# Substitutions in a minibinder against an HXXEE domain

The target is an HXXEE domain-containing protein from Saccharopolyspora, and the sequence used may represent just one domain. The binding site is largely helical, and the binder is an 81-residue miniprotein that meets it with two helices.

Target sequence: MAVRRSVTLGLFLAWLANDAEEWFTMAPWTQANPDRTPPWMREPMSQEHARTAISLMGLVVLAASIRGAQTGGRSPFFQSALFGFGAHGVGHLAATALHGGYTPGVATAPTVVIPYSLWAWRELGRAGVRRNDSRSWASGVLMIPVSLAAVHGAARLISRWRKTG

Starting binder: DDDDDDVDDLLERIAFHGKLAKIAEKMLNKIIKFIEEKSNGGGDKEEIKFVKKIAKISIKAAKILYVILILIDIEDIADDD

Computed backbone of the complex, before any changes:
């Protein structure tokens, strides 16, 4: 019982739509909202930093989608990435609620991220391949913030190398 | 009759995506309303205009995504036959 390729490749395609929103809006938004800059960043995000981090995350999501397609949706990596992707869509809604205004990704969260993730999760269940254990769910939830920290850290380092080299 | 089952599955999925799209539009409108209420008193009319523009684009992107997903499945069904 394998899911169709639309279920697995759809993760990267849905990510493209969500992160296209962030591709154009993240850096301007952080510059317009400097009070929202985390202390560890020290300054609002440049376009170079934002787009480097988005690109690096894109490689991670692409790998998860490919592993999903190769395994008919059975890959724990794919399923963890899917679960984390859907959960981060709720994170966009929460960010807007806490900010009290637009935050990057909040438009595509209810239109792309959440609907695709619910559908894909349902399709995994219909095919009998869905991992419904707390360890898989925890790894999915933790995968997103760990990956974001890693890609933003790498993007920050790459930006510094370009300035100094 | 495997072809009939595949077509029925596609039709059911199209209907499901249509239902999700309607729910998504309602949710997005509620988000726009929330943002409007927080900027009530006219302090950030440019933000509201921007949000409405991005909302329209995001709905179009979602529709394009669902078309692409259906086309992928149609291709898979054609290759199996």
């Amino acid at each position: 019982m394998a899911v169709r390729r639309s279920v697995t490749l759809g993760l990267f395609l849905a990510w493209l739509a969500n992160d296209a929103e962030e591709w154009f809006t993240m850096a301007p938004w952080t510059q317009a909202n400097p009070d929202r800059t985390p202390p560890w960043m020290r300054e609002p995000m440049s376009q170079e930093h934002a787009r480097t981090a988005i690109s690096l995350m894109g490689l991670v999501v692409l790998a998860a989608s490919i592993r999903g397609a190769q395994t008919g949706g059975r890959s724990p990596f794919f399923q963890s990435a899917l679960f984390g992707f859907g959960a981060h869509g709720v994170g966009h809604l929460a960010a807007t609620a806490l900010h009290g205004g637009y935050t990057p990704g909040v438009a595509t969260a209810p239109t792309v991220v959440i609907p695709y993730s619910l559908w894909a999760w349902r399709e995994l269940g219909r095919a009998g391949v869905r991992r419904n254990d707390s360890r898989s769910w925890a790894s999915g939830v933790l995968m997103i913030p760990v990956s974001l920290a890693a890609v933003h850290g790498a993007a920050r380092l790459i930006s510094r190398w370009r300035k100094t080299g | 009759d495997d072809d009939d089952d595949d077509v029925d599955d596609l039709l059911e999925r199209i209907a499901f995506h249509g239902k999700l799209a309607k729910i998504a539009e309602k949710m997005l409108n509620k988000i726009i309303k929330f943002i409007e209420e927080k900027s009530n008193g006219g302090g950030d009319k440019e933000e509201i205009k921007f949000v409405k523009k991005i909302a329209k684009i995001s709905i179009k992107a979602a529709k394009i995504l669902y078309v692409i997903l259906i086309l992928i499945d149609i291709e898979d069904i054609a290759d199996d036959d």

The site runs from a basic patch (Arg4, Arg5, Arg122, Arg126), past Trp119 and a stretch containing Ala107, Pro110 and Thr111, to a loop bearing Tyr102. All structures here, and all verdicts on whether binding rises, falls or holds, come from computation rather than measurement. Each design is built from and compared with the best design so far. Substituted residues belong to the binder, and the partners they contact belong to the target.

## 1. F50Y, S58I and A62T

On the binder's second helix, Phe50 rests on Tyr102 and Ala62 on Thr111, while Ser58 hydrogen-bonds to the Ala107 backbone and touches Thr108 and Thr111. Replacing all three gives a large predicted loss. Thr62 gains a hydrogen bond to Thr111, but Ile58 cannot make serine's bond, and Tyr50 leaves Tyr102 and only grazes Thr25. Three enlarged side chains may be more than this face accommodates.

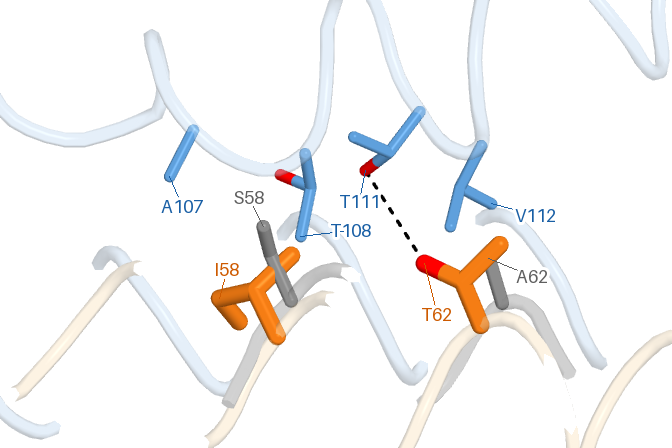
S58I and A62T beside target Ala107, Thr108, Thr111 and Val112, with old side chains gray, new ones orange and target residues blue. In every panel, a dashed line is a polar contact in that particular model; the text goes by what most predictions agree on, which may be fewer bonds.

## 2. I54V, A62M and L69H

Ile54 lies against Glu21, Tyr102 and Ala107, Ala62 against Thr111, and Leu69 against Ser6 and Trp119. Computed binding goes down sharply, and the complex cannot be modelled with confidence. Polar histidine may be a poor substitute for leucine beside the tryptophan ring, though any of the three could be responsible.

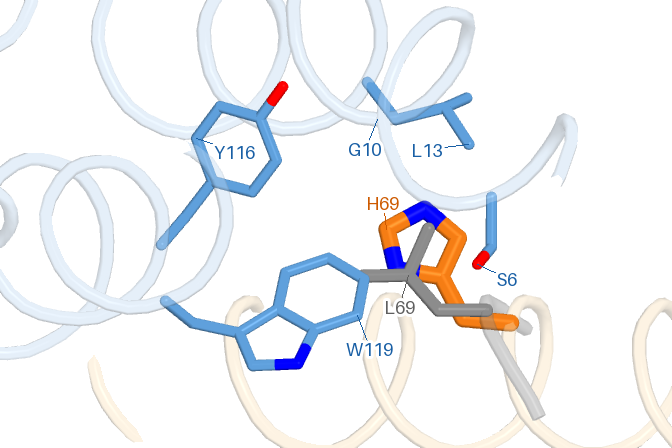
L69H, laid onto the earlier design's pose, near target Ser6, Leu13, Tyr116 and Trp119.

## 3. I35G, S58A and L69I

Ile35, on the first helix, contacts Thr96 and Gly101. Ser58 supplies the bond to Ala107, and Leu69 adjoins Trp119. The combination is computed to be strongly unfavorable, with no reliable binding arrangement. Glycine removes a packing side chain, alanine removes a hydroxyl and isoleucine moves a branch closer to the backbone, so several causes are plausible.

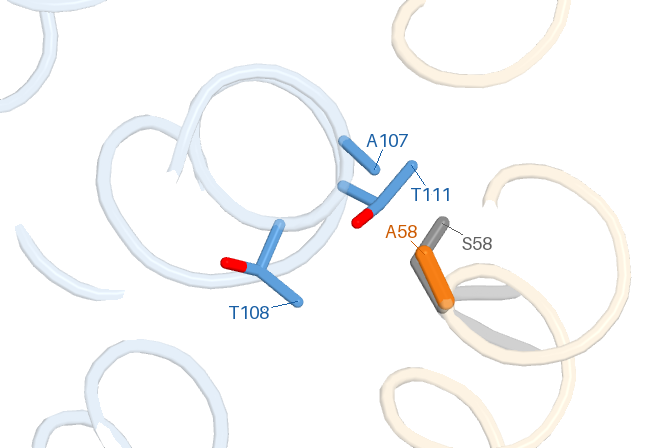
S58A beside target Ala107, Thr108 and Thr111.

## 4. F50L, S58A and A62Q

These substitutions affect Phe50's contact with Tyr102, Ser58's bond to Ala107 and Ala62's contact with Thr111. Computed binding is essentially unchanged, and the starting design is kept. Leu50 has no lasting partner, Ala58 still fits against Ala107 and Thr108, and Gln62 hydrogen-bonds to the Thr111 backbone. Neither the ring at 50 nor the hydroxyl at 58 appears essential, although the new bond may offset their removal.

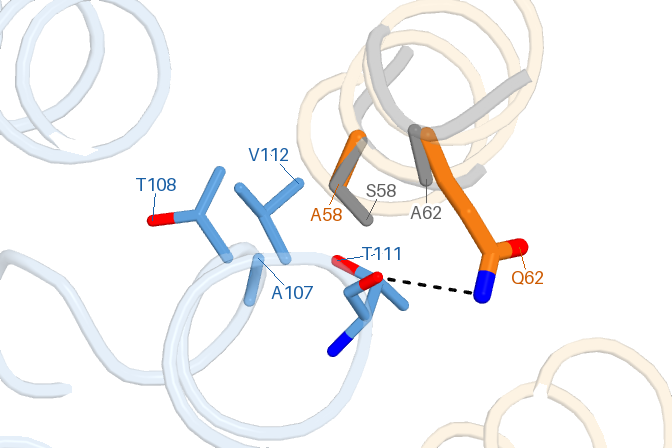
S58A and A62Q beside target Ala107, Thr108, Thr111 and Val112.

## 5. A24V, I54L and L65N

Ala24, on the first helix, faces Thr111. On the second, Ile54 meets Glu21, Tyr102 and Ala107, and Leu65 covers Leu13 and Ala14. The modelled interaction gets much weaker. Val24 and Leu54 keep the same partners, but Asn65 loses Ala14, and binder Leu69 parts from Trp119. Placing a polar amide on a hydrophobic patch is a likely cost, and valine's added bulk may be another.

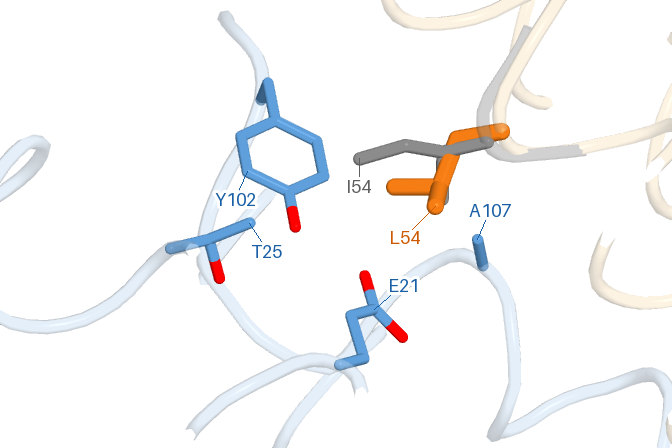
I54L among target Glu21, Thr25, Tyr102 and Ala107.

## 6. A24V, E47D and D73L

Ala24 touches Thr111, Glu47 hydrogen-bonds to the Tyr102 backbone, and Asp73 lies against Arg4 while bonding to Ser6. The result is a large predicted loss, and the binder's placement becomes uncertain. Leucine can neither bond to Ser6 nor complement the nearby arginines, which may matter, but A24V also recurs from the previous design.

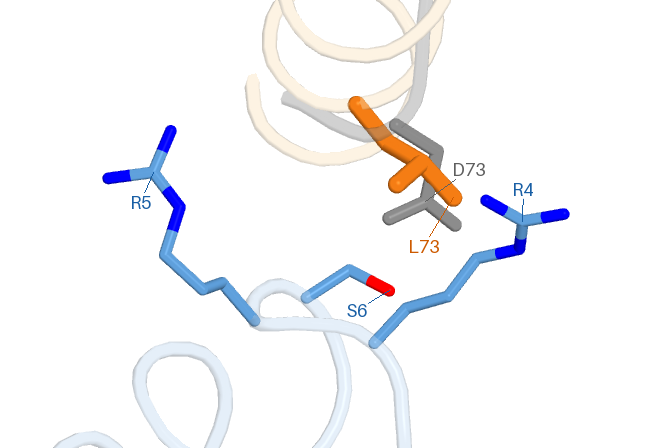
D73L, laid onto the earlier design's pose, near target Arg4, Arg5 and Ser6.

## 7. L20F, A24T and F50Y

Leu20, on the first helix, sits on Pro115, with Ala24 on Thr111 and Phe50 on Tyr102. Computed binding goes down. Phe20 additionally reaches Leu118, Thr24 shifts to Pro110 and Tyr50 turns to Thr25. Binder Ile31 loses both Leu93 and Pro110, suggesting that extra bulk disturbs the seating of the first helix.

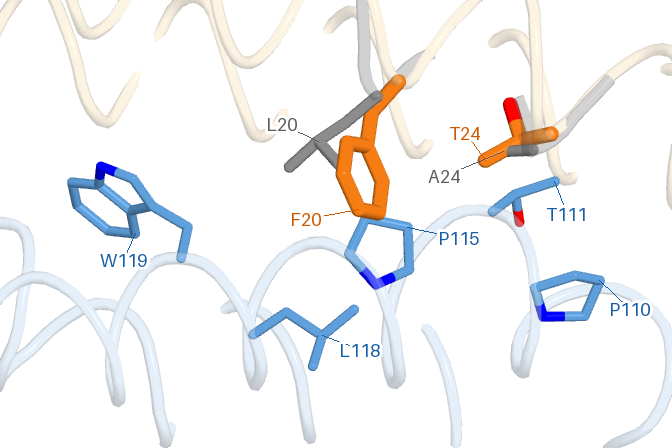
A24T and L20F near target Pro110, Thr111, Pro115, Leu118 and Trp119.

## 8. E47T, F50L and D76E

Glu47 and Phe50 both engage Tyr102, while Asp76, at the far end of the same helix, forms a salt bridge with Arg5. There is no appreciable predicted gain or loss, so the substitutions are not retained. Thr47 and Leu50 make no persistent contact, and Glu76 lies along Arg4 and Arg5, bonding to the Arg5 backbone. The original contacts at all three positions seem replaceable.

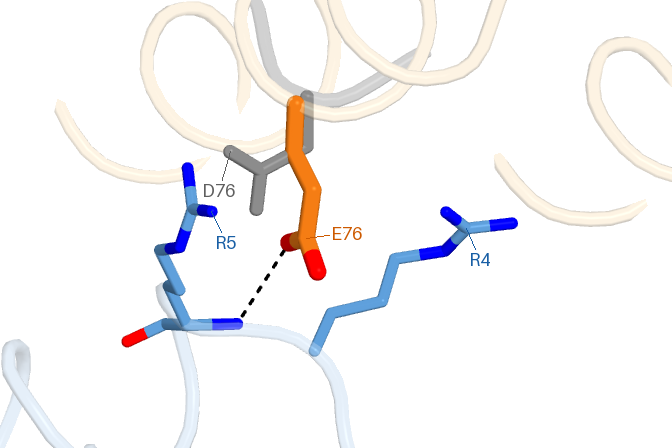
D76E beside target Arg4 and Arg5.

## 9. A24I, L28I and F50Y

Ala24 and Leu28, one helical turn apart, contact Thr111 and Pro110 respectively, and Phe50 contacts Tyr102. This set is computed to be unfavorable. Ile24 and Tyr50 keep their partners, but Ile28 trades Pro110 for Ala107 and Thr111. Farther along, binder Phe16 loses Arg122 and His17 loses Trp119, as though the two β-branched residues displace the helix.

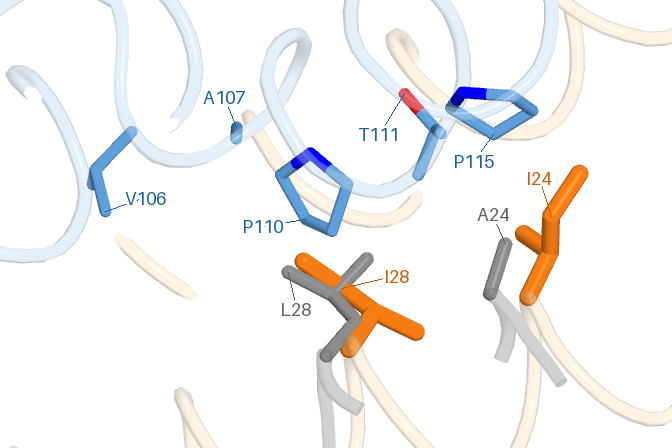
L28I and A24I near target Val106, Ala107, Pro110, Thr111 and Pro115.

## 10. L28I, E47L and D76R

Leu28 rests on Pro110, Glu47 bonds to the Tyr102 backbone, and Asp76 pairs with Arg5. With these replaced, the modelled interaction gets weaker. Ile28 again leaves Pro110, and Leu47 only brushes Tyr102. Arg76 brings positive charge close to Arg4 and Arg5, so repulsion probably contributes.

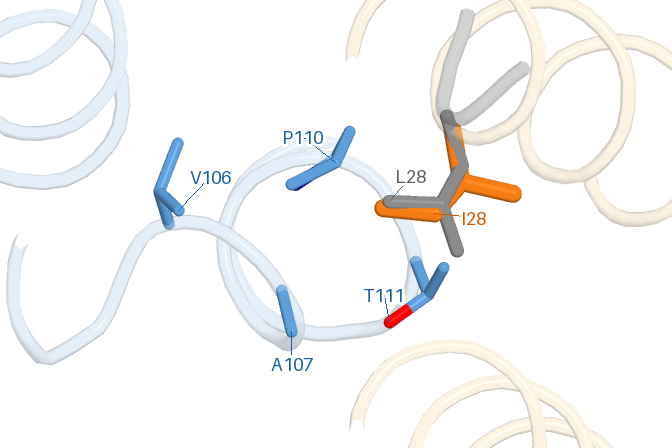
L28I near target Val106, Ala107, Pro110 and Thr111.

## 11. I31L, E47F and S58Q

Ile31, on the first helix, nestles among Leu93, Val106 and Pro110, while Glu47 and Ser58 each bond to the target backbone. Computed binding falls steeply, and no dependable model of the complex emerges. As with isoleucine earlier, glutamine may be too large for position 58, but its effect cannot be separated from the other two.

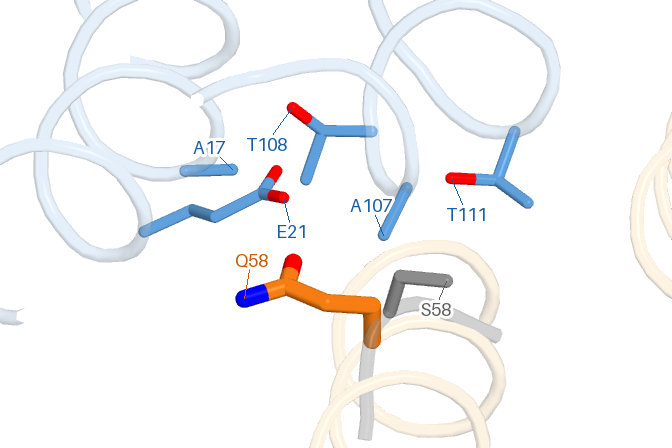
S58Q near target Ala17, Glu21, Ala107, Thr108 and Thr111.

## 12. F16W, F50L and I54L

Phe16, on the first helix, lies against Trp119 and Arg122. Phe50 and Ile54 share Tyr102, and Ile54 also meets Glu21 and Ala107. The modelled interaction stays about as strong, leaving the starting design in place. Trp16 keeps both partners, Leu50 is again disengaged and Leu54 retains only Tyr102. This tolerance suggests that the loss in design 5 owed more to A24V or L65N than to I54L.

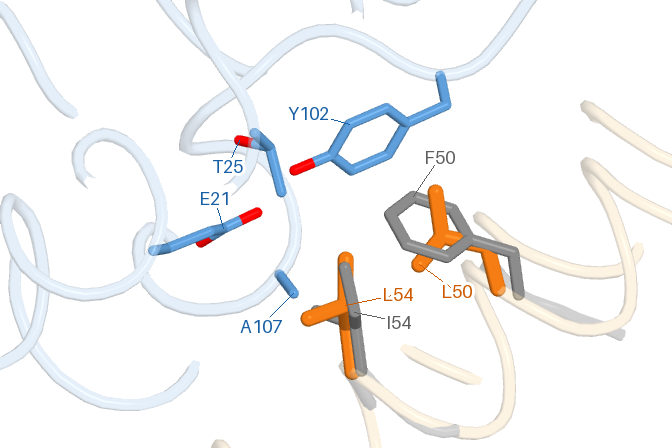
I54L and F50L near target Glu21, Thr25, Tyr102 and Ala107.

## 13. R13S, V51A and I59L

Arg13, on the first helix, bonds to Ser6 and leans on Trp119. On the second, Val51 touches Tyr102 and Ile59 just skims Thr111. The outcome is a predicted gain, making this the best design so far, and all three substitutions carry forward. Ser13 hydrogen-bonds to Trp119 and Glu123, Leu59 settles against Thr111, and Ala51 keeps only a faint contact with Tyr102. Binder Leu10 and Leu20 also gain Arg4 and Leu118, respectively. Removing a long, positive side chain from an arginine-rich neighborhood may allow a closer fit, though no substitution is tested alone.

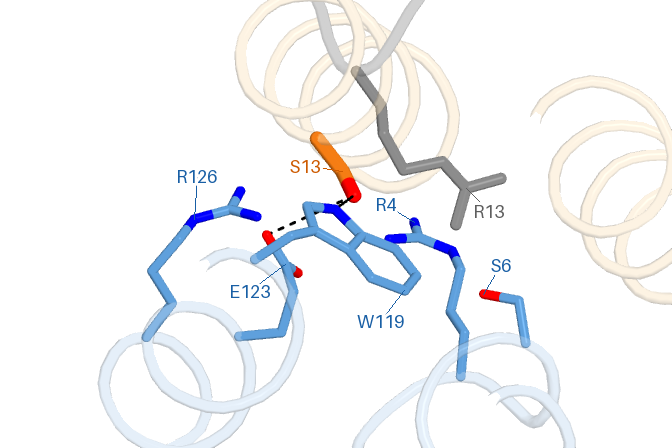
R13S among target Arg4, Ser6, Trp119, Glu123 and Arg126.

## 14. F16Y, I54F and D76Q

In the updated binder, Phe16 contacts Trp119 and Arg122, Ile54 contacts Glu21 and Ala107, and Asp76 pairs with Arg5. These substitutions bring a predicted loss. Tyr16 keeps its partners, Phe54 exchanges Ala107 for Thr25, and Gln76 bonds to the Arg5 backbone. Binder Ser13 loses its bond to Glu123 and its backbone bond to Trp119, so one or both aromatic replacements may unsettle the fit.

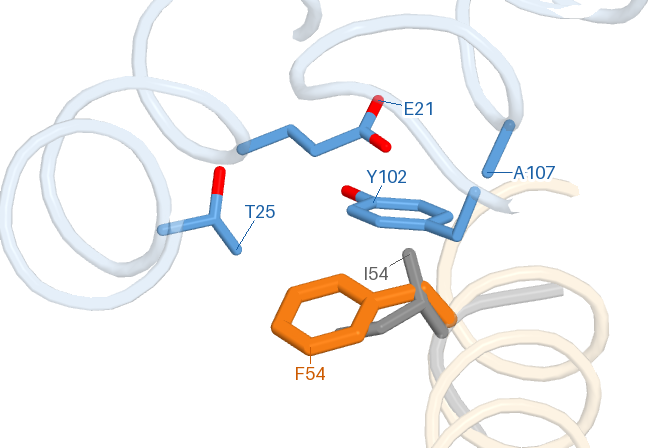
I54F among target Glu21, Thr25, Tyr102 and Ala107.

## 15. A24G, F50Q and D76Q

Ala24 now lightly touches Pro110, Thr111 and Pro115, Phe50 rests on Thr25 and Tyr102, and Asp76 retains its salt bridge with Arg5. Computed binding goes up, and all three substitutions are kept. Gly24 remains in faint contact with Pro110 and Thr111, Gln50 has no regular partner, and Gln76 again bonds to the Arg5 backbone. Binder Ile31 regains Val106 and Ile54 regains Tyr102. The contacts do not clearly explain the gain, but relief of crowding at 24 would fit the losses seen whenever that residue is enlarged.

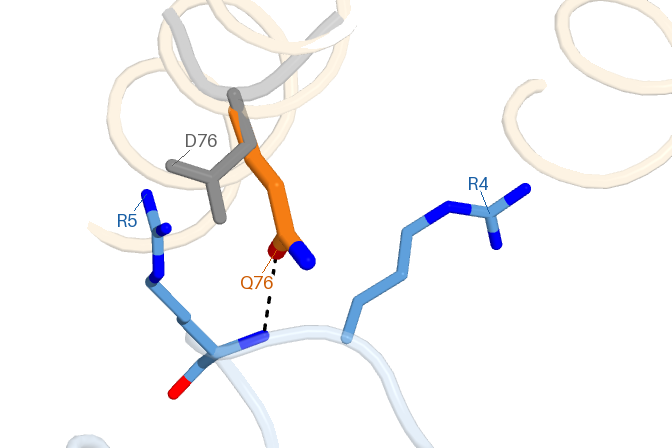
D76Q beside target Arg4 and Arg5.

## What the predictions favor

Design 15 is the best overall. It carries R13S, A24G, F50Q, V51A, I59L and D76Q, has a confidently modelled interface, and shows a large predicted gain over the start.

Final binder: DDDDDDVDDLLESIAFHGKLAKIGEKMLNKIIKFIEEKSNGGGDKEEIKQAKKIAKISLKAAKILYVILILIDIEQIADDD

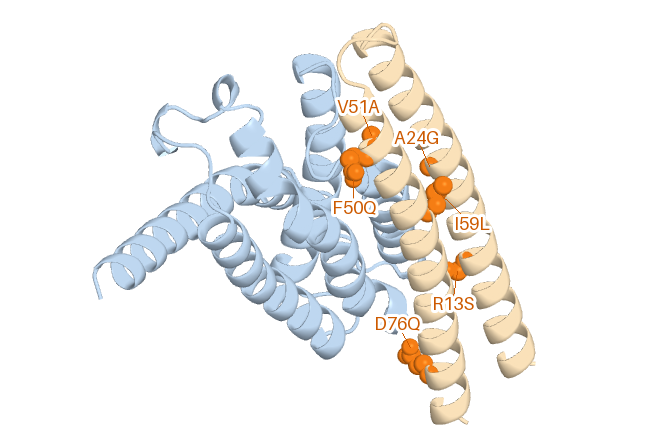
The final complex, with the target pale blue, the binder pale orange and side chains that differ from the start as orange spheres.

Because substitutions come in groups, preferences at single positions remain inferences. The predictions favor a long hydrophobic face, with binder Phe16 and Leu69 at target Trp119, Leu20 at Pro115, Leu28 and Ile31 at Pro110, Phe34 and Ile35 at Thr96, and Leu65 at Leu13 and Ala14. An aliphatic residue at 54 suits target Tyr102, as does leucine at 59 for Thr111.

Small residues are favored opposite the target's Ala107 to Thr111 stretch: glycine or alanine at binder position 24, and serine or possibly alanine at 58. Position 50 needs no aromatic ring. Toward the basic patch, acidic and neutral polar side chains are favored. Binder Asp9 and Glu12 pair with arginines, Ser13 bonds to Trp119 and Glu123, Asp73 to Ser6, and Gln76 to the Arg5 backbone.

The features to avoid, each seen only in designs with predicted losses, are added bulk at binder positions 24 or 58, isoleucine at 28, tyrosine at 50, polar residues at 65 or 69, and positive charge at 76 beside the target's arginines.